User: The target is a CBS domain-containing protein from an unclassified Paenibacillus.

Target sequence: MTGYTSASSSFVPQVSTSQSCYEALQLFRSYPEAPCAVVCNSLAEPVGLVMRDRFFLQLSSSFLGYYQTDITKLMNTRFLSTVASSTDTDFNLGSISSLKNKAIDRHPELRSDCIVITNEQGQFAGIIDVAVLENGLTYS

Starting minibinder: MEEAFRLIEKLLRFLEKEGIEGLSEAQIKEFKRIIKRNEGKLSPEQIFNIYLDLVVGNFETPEEAEKFEKKVKEYISQ

Structure prediction before any mutation:
Amino acid sequence: MTGYTSASSSFVPQVSTSQSCYEALQLFRSYPEAPCAVVCNSLAEPVGLVMRDRFFLQLSSSFLGYYQTDITKLMNTRFLSTVASSTDTDFNLGSISSLKNKAIDRHPELRSDCIVITNEQGQFAGIIDVAVLENGLTYS
Amino acid sequence: MEEAFRLIEKLLRFLEKEGIEGLSEAQIKEFKRIIKRNEGKLSPEQIFNIYLDLVVGNFETPEEAEKFEKKVKEYISQ
């Protein structure tokens, strides 16, 4: 309940590398509470991140051809990821602090981006909404 | 912001004229959330385009969405 990997990760839409920006728009409409969508390859491995707000801003600035453009042209390939270990409920303070520090050290434009969670096989397993993490941990 | 809402009002008149359903209550809340989160960072045209993108997401195909968007932009710019 503190902004870590949770059952709510099941509400984050996955997008394949062959899907268009229009299909991503439709997915965001279907998942109104999703902060992002994760672009996965055919092995279910995350290859890109699409943040909801940035996506709408990107669409709002470009009129030509963007609906039929592949989502891979807009996705962020430099997303922060972490592995959900076999001890998956281990929310010790050190792990939280380390992840928060990595999130803060990202490029300024990406600092608020969701963190992608993978299983040990590198397959998409969820996200951490950094806004929730920061708000829950940085009161004052 | 006033210019953005004038453009949206024109869009709403166009939608009514064409018999096209506008945004649901949930979609209006989404639009307001996006605008508020980005207050001061959006041009009037960007605000309008966000609204328009939400509307055209209801169409079946991107070709229909692009065709409609063109008509709207012609209508509004004249």
């Amino acid at each position: 309940m503190t902004g870590y990997t949770s059952a709510s990760s099941s509400f984050v839409p996955q997008v394949s590398t062959s899907q268009s920006c229009y299909e991503a728009l439709q997915l965001f409409r279907s998942y109104p509470e999703a902060p992002c969508a994760v672009v996965c390859n055919s092995l279910a491995e995350p290859v890109g991140l699409v943040m909801r707000d940035r996506f709408f801003l990107q669409l709002s600035s470009s009129f030509l051809g963007y609906y039929q453009t592949d989502i891979t042209k807009l996705m962020n390939t430099r997303f922060l990821s972490t592995v959900a270990s076999s001890t998956d409920t281990d929310f010790n303070l050190g792990s939280i602090s380390s992840l928060k520090n990595k999130a803060i050290d990202r490029h300024p434009e990406l600092r608020s981006d969701c963190i992608v969670i993978t299983n040990e096989q590198g397959q998409f397993a969820g996200i951490i909404d950094v806004a929730v993490l920061e708000n829950g941990l940085t009161y004052s | 912001m006033e210019e953005a809402f004038r453009l949206i009002e024109k869009l709403l008149r166009f939608l009514e004229k064409e018999g096209i359903e506008g945004l649901s209550e949930a979609q209006i809340k989404e639009f307001k959330r996006i605008i508020k989160r980005n207050e001061g960072k959006l041009s009037p045209e960007q605000i309008f385009n966000i609204y328009l993108d939400l509307v055209v997401g209801n169409f079946e195909t991107p070709e229909e969405a692009e065709k409609f968007e063109k008509k709207v932009k012609e209508y509004i710019s004249q």

All structures and binding outcomes here are computer predictions, not measurements.

The first mutant carries E66Y, in helix 4 of the binder. Is the interaction likely to be reinforced?

Model: Glu66 has no dependable contacts, as the starting design cannot be placed confidently on the target. The interaction is likely left about as is. Tyr66 rests against target Leu64, apparently to little benefit, so the starting design remains the current lead.

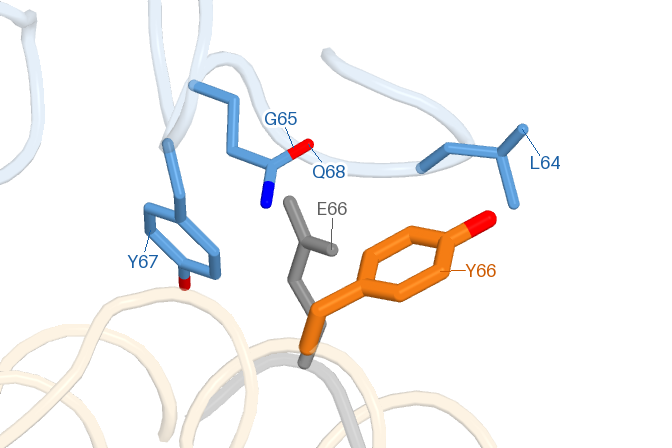
E66Y near target Leu64 and Tyr67, with the old side chain gray, the new one orange and target residues blue. Each close-up shows one of several predicted models, with close polar atoms joined by dashes; some don't hold up in repeat predictions, and the text doesn't count them.

User: Which direction does binding move with R33Q in helix 2 and N49D in helix 3?

Model: Neither original residue has a known partner yet. Predicted binding moves downward. The mutant's placement is also uncertain, so contacts cannot explain the decline.

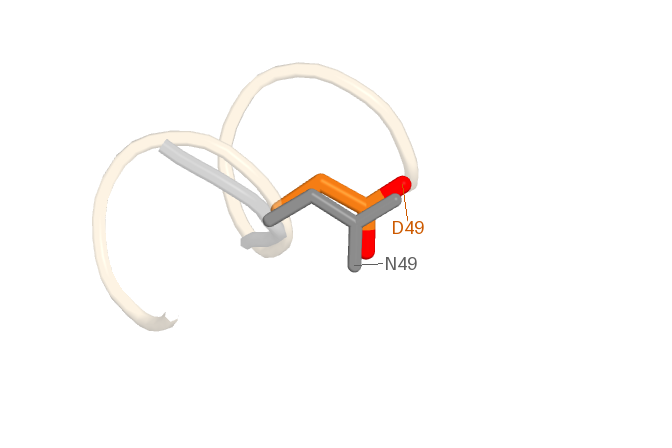
N49D, with the old binder laid onto the new pose and no target residue near enough to draw.

User: Which way does affinity move with P62F and K73H, both in helix 4?

Model: Pro62 and Lys73 likewise have no established contacts. Predicted affinity moves upward, and this mutant becomes the current lead. Phe62 packs against target Tyr22, Tyr67 and Gln68, while His73 makes no lasting contact. An aromatic ring among tyrosines plausibly anchors the binder, though the two edits are not separated.

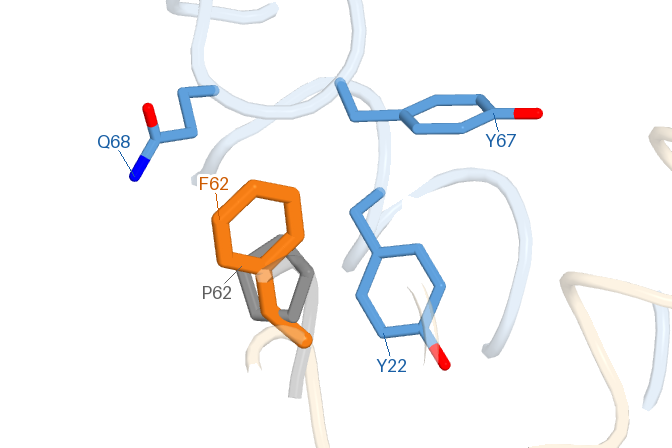
P62F with target Tyr22, Tyr67 and Gln68.

User: Should L54E with V56L, in helix 3, be considered a gain-of-binding mutant?

Model: Leu54 lies against target Phe56. Val56 contacts target Tyr22 and Tyr67, and has a backbone hydrogen bond to Tyr22. The mutant is predicted to lose binding heavily, with no reliable placement. A negative charge beside an aromatic ring, or extra bulk by the tyrosines, could be responsible.

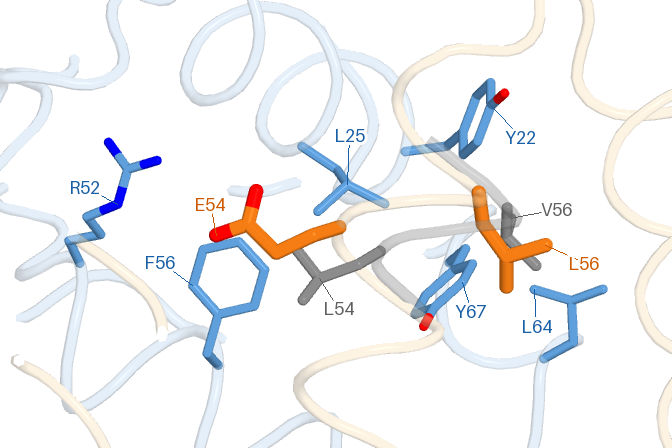
V56L and L54E with target Tyr22, Phe56 and Tyr67.

User: Is I50A with D53Y a tighter or looser binder than the current lead?

Model: In helix 3, Ile50 touches target Ser60, while Asp53 meets target Leu59 and hydrogen-bonds to target Tyr67. The prediction is much looser, and the binding position becomes unclear. Alanine offers less packing surface, and tyrosine may be too large to take over aspartate's hydrogen bond.

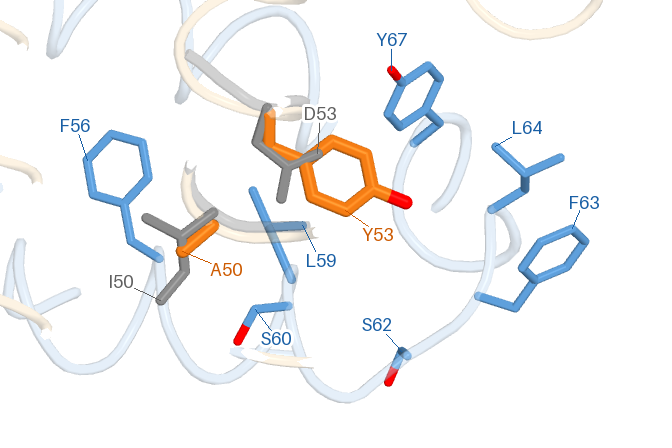
D53Y and I50A with target Leu59, Ser60 and Tyr67.

User: Briefly: L42V plus L54Y, and binding?

Model: Leu42, in a loop, grazes target Leu57, and Leu54 contacts target Phe56. The pair impairs predicted binding and leaves no trustworthy pose. Tyrosine may be too big at 54, but the loop edit could also matter.

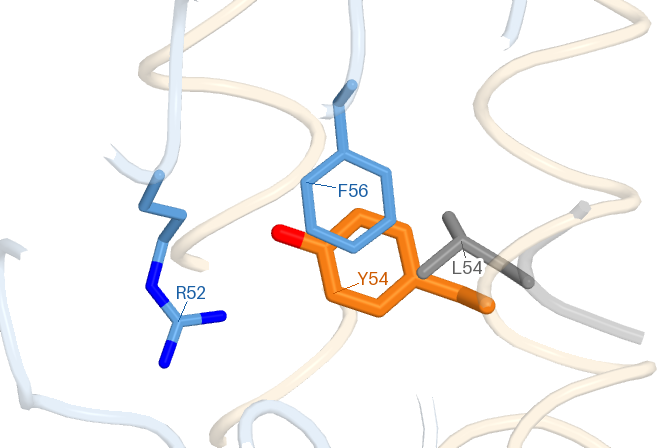
L54Y with target Arg52 and Phe56.

User: Are Q46N and I50R likely to reinforce the interaction?

Model: Gln46 and Ile50, a turn apart in helix 3, both rest on target Ser60. The interaction is likely undermined severely, and the binder no longer settles in a clear position. Shortening one side chain and making the other long and charged may spoil the fit around that serine.

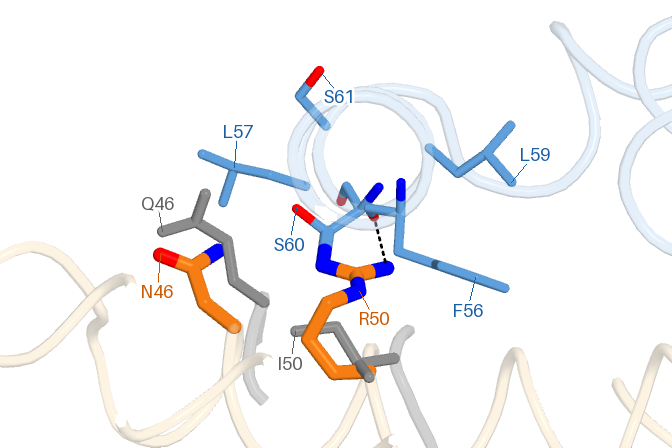
I50R and Q46N around target Ser60.

User: Where does binding go with E69G?

Model: Glu69, in helix 4, lies against target Leu64 and Tyr67 and hydrogen-bonds to the latter. Computed binding goes sharply downward, without a dependable pose. Glycine removes the side chain making those contacts and probably loosens the helix too.

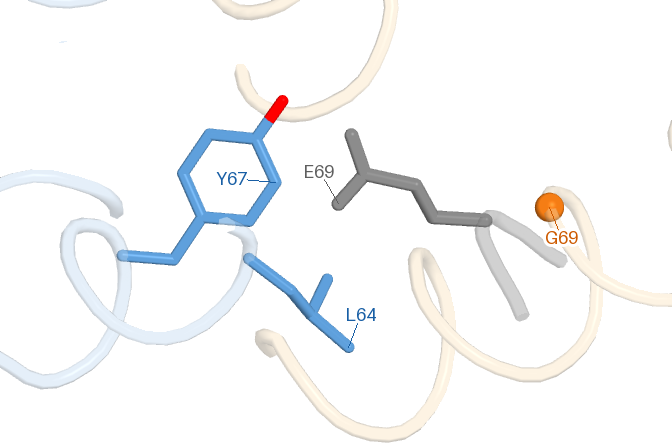
E69G laid onto the earlier design's pose, with target Leu64 and Tyr67.

User: And the direction of affinity with G57S?

Model: Gly57, in helix 3, only brushes target Tyr22, Leu25, Gln26 and Arg29. Predicted affinity moves upward, making this the current lead. Ser57 packs against target Leu25 and Arg29, so a small side chain seems to fill a gap that glycine leaves open.

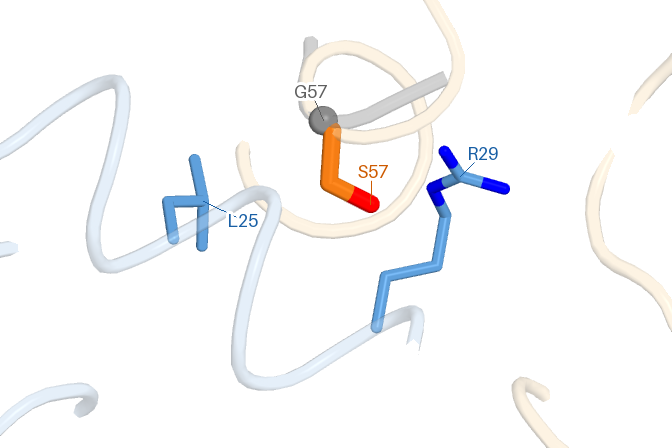
G57S with target Leu25 and Arg29.

User: Does E69Q count as a gain-of-binding mutant?

Model: In the current lead, Glu69 touches and hydrogen-bonds to target Tyr67. The edit is predicted to be roughly neutral and is not kept. Gln69 leans on target Leu64 instead. Given the glycine result, having a side chain here seems more important than its charge or that hydrogen bond.

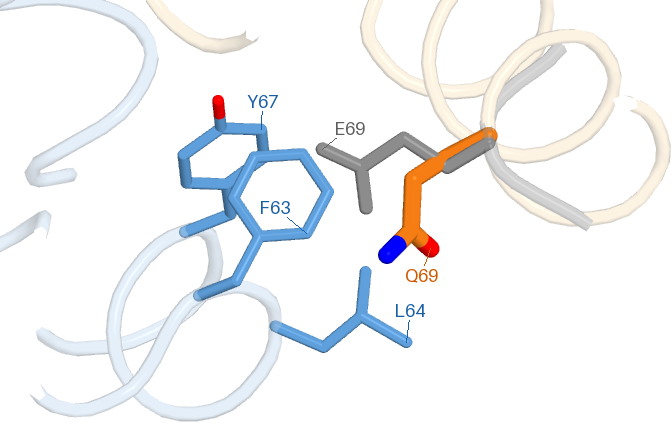
E69Q with target Phe63, Leu64 and Tyr67.

User: Tighter or looser with R33W and D53S?

Model: Binder Arg33 forms a salt bridge with target Asp53, though it sits near the like-charged target Arg52. The binder's own Asp53 contacts target Leu59 and hydrogen-bonds to target Tyr67. The mutant is modelled as looser. Trp33 merely packs on target Asp53, and Ser53 only skims its neighbours. Losing either polar interaction could account for the drop.

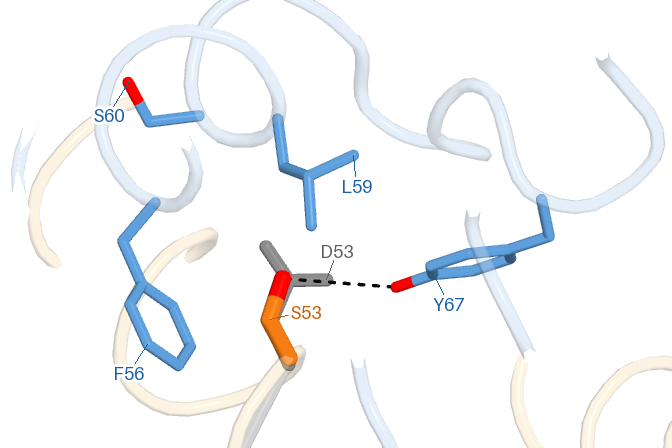
D53S with target Phe56, Leu59 and Tyr67.

User: In brief, what do R33L and Q46E do to binding?

Model: Arg33 has that salt bridge, and Gln46 hydrogen-bonds to target Ser60. The edits greatly impair predicted binding. Leu33 finds no stable partner, and Glu46 still touches target Ser60 but without the hydrogen bond. Both edits also make the binder more negative, which may suit the area around target Asp53 poorly.

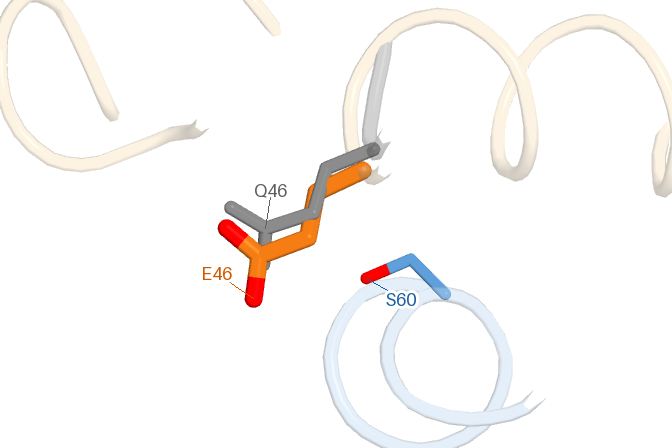
Q46E with target Ser60.

User: Is S57N likely to strengthen the interaction?

Model: Ser57 sits against target Leu25 and Arg29. The interaction is likely much weakened, and the pose becomes uncertain. The gap there seems to have room for serine but not for the larger asparagine.

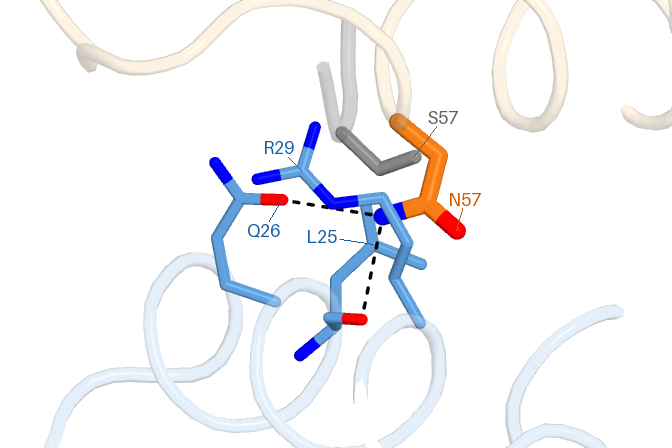
S57N with target Leu25, Gln26 and Arg29.

User: Which way does binding shift with L42K and V56I?

Model: Leu42 has only a glancing contact with target Leu57, while Val56 meets target Tyr22 and Tyr67. Predicted binding shifts far downward. Lys42 packs on target Leu57, and Ile56 keeps both tyrosine contacts but loses the backbone hydrogen bond to target Tyr22. As with leucine, extra bulk at 56 may push the backbone away, though neither substitution appears alone.

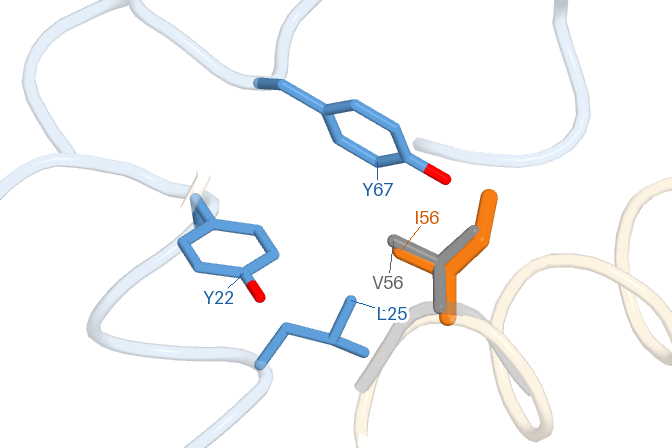
V56I with target Tyr22, Leu25 and Tyr67.

User: Does affinity move up or down with L54T?

Model: Leu54 is packed against target Phe56. Expected affinity moves steeply down. Thr54 scarcely reaches the ring, which suggests this position needs a side chain long enough to cover it.

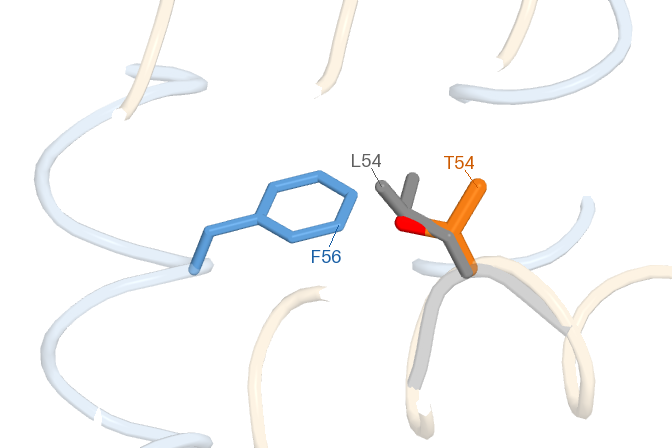
L54T with target Phe56.

User: Is N49L a gain-of-binding mutant?

Model: Asn49 touches target Ser60 and hydrogen-bonds to its backbone. The mutant is predicted to lose binding. Leu49 packs on target Ser60 and Phe63, but the added nonpolar contact apparently cannot repay the missing hydrogen bond.

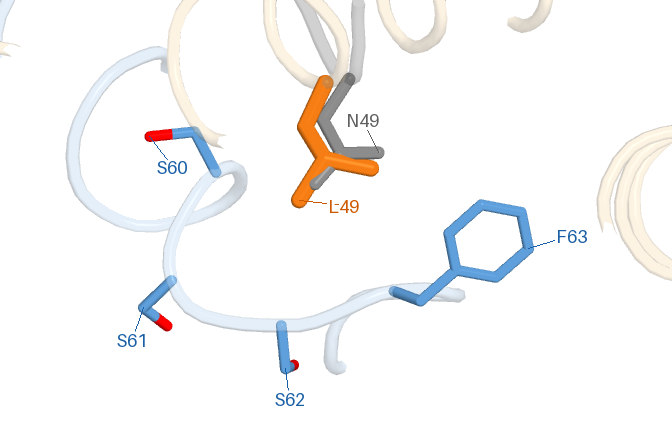
N49L with target Ser60 and Phe63.

User: Against the current lead, is L54H with A65M tighter or looser?

Model: Leu54 contacts target Phe56, and Ala65, in helix 4, contacts target Tyr22. The prediction is tighter, so this becomes the current lead. His54 keeps the contact with target Phe56, and Met65 spans target Tyr22 and Tyr67. Binder Ile34, Phe48 and Leu52 gain contacts with target Asp53, Phe63 and Leu64, respectively. Meanwhile, binder Phe59 loses its backbone hydrogen bond to target Tyr22, and Phe62 leaves target Tyr67. Methionine's longer reach may reseat the binder, but neither edit can be credited alone.

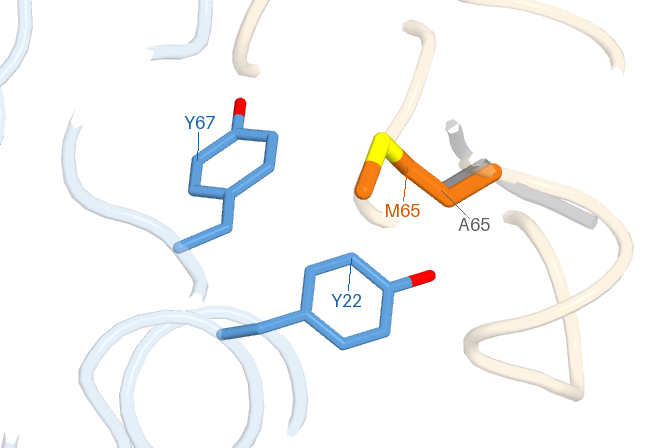
A65M with target Tyr22 and Tyr67.

User: Which design is best overall?

Model: That one, carrying L54H, G57S, P62F, A65M and K73H. It is predicted to bind far better than the start, with a confidently modelled interface.

Final sequence: MEEAFRLIEKLLRFLEKEGIEGLSEAQIKEFKRIIKRNEGKLSPEQIFNIYLDHVVSNFETFEEMEKFEKKVHEYISQ

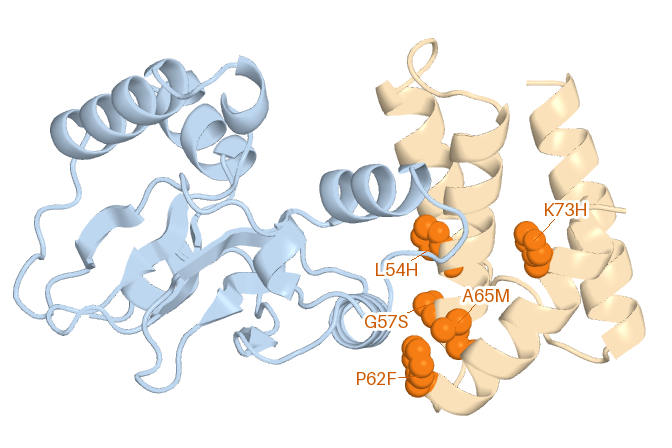
The final complex, with the target pale blue, the binder pale orange and side chains that differ from the start as orange spheres.

User: What does this target want from a binder?

Model: The predictions favor aromatic and nonpolar side chains against target Tyr22 and Tyr67, supplied by binder Phe62, Met65 and a compact Val56. Binder Phe48, Leu52 and His73 cover target Phe63. Position 54 suits leucine or histidine against target Phe56, and 57 suits a small serine beside target Leu25 and Arg29. At 69, glutamate or glutamine serves.

They also favor matched polar partners: binder Gln46 and Asn49 hydrogen-bonding to target Ser60, with Ile50 packed alongside, and binder Asp53 hydrogen-bonding to target Tyr67. Binder Arg33 and Arg37 pair with target Asp53, and binder Glu30 with target Arg52.

The edits to avoid are asparagine at 57, threonine at 54, leucine at 49 and glycine at 69. On the weaker evidence of paired edits, the predictions also disfavor enlarging 56, putting glutamate or tyrosine at 54, and replacing binder Arg33, Gln46, Ile50 or Asp53.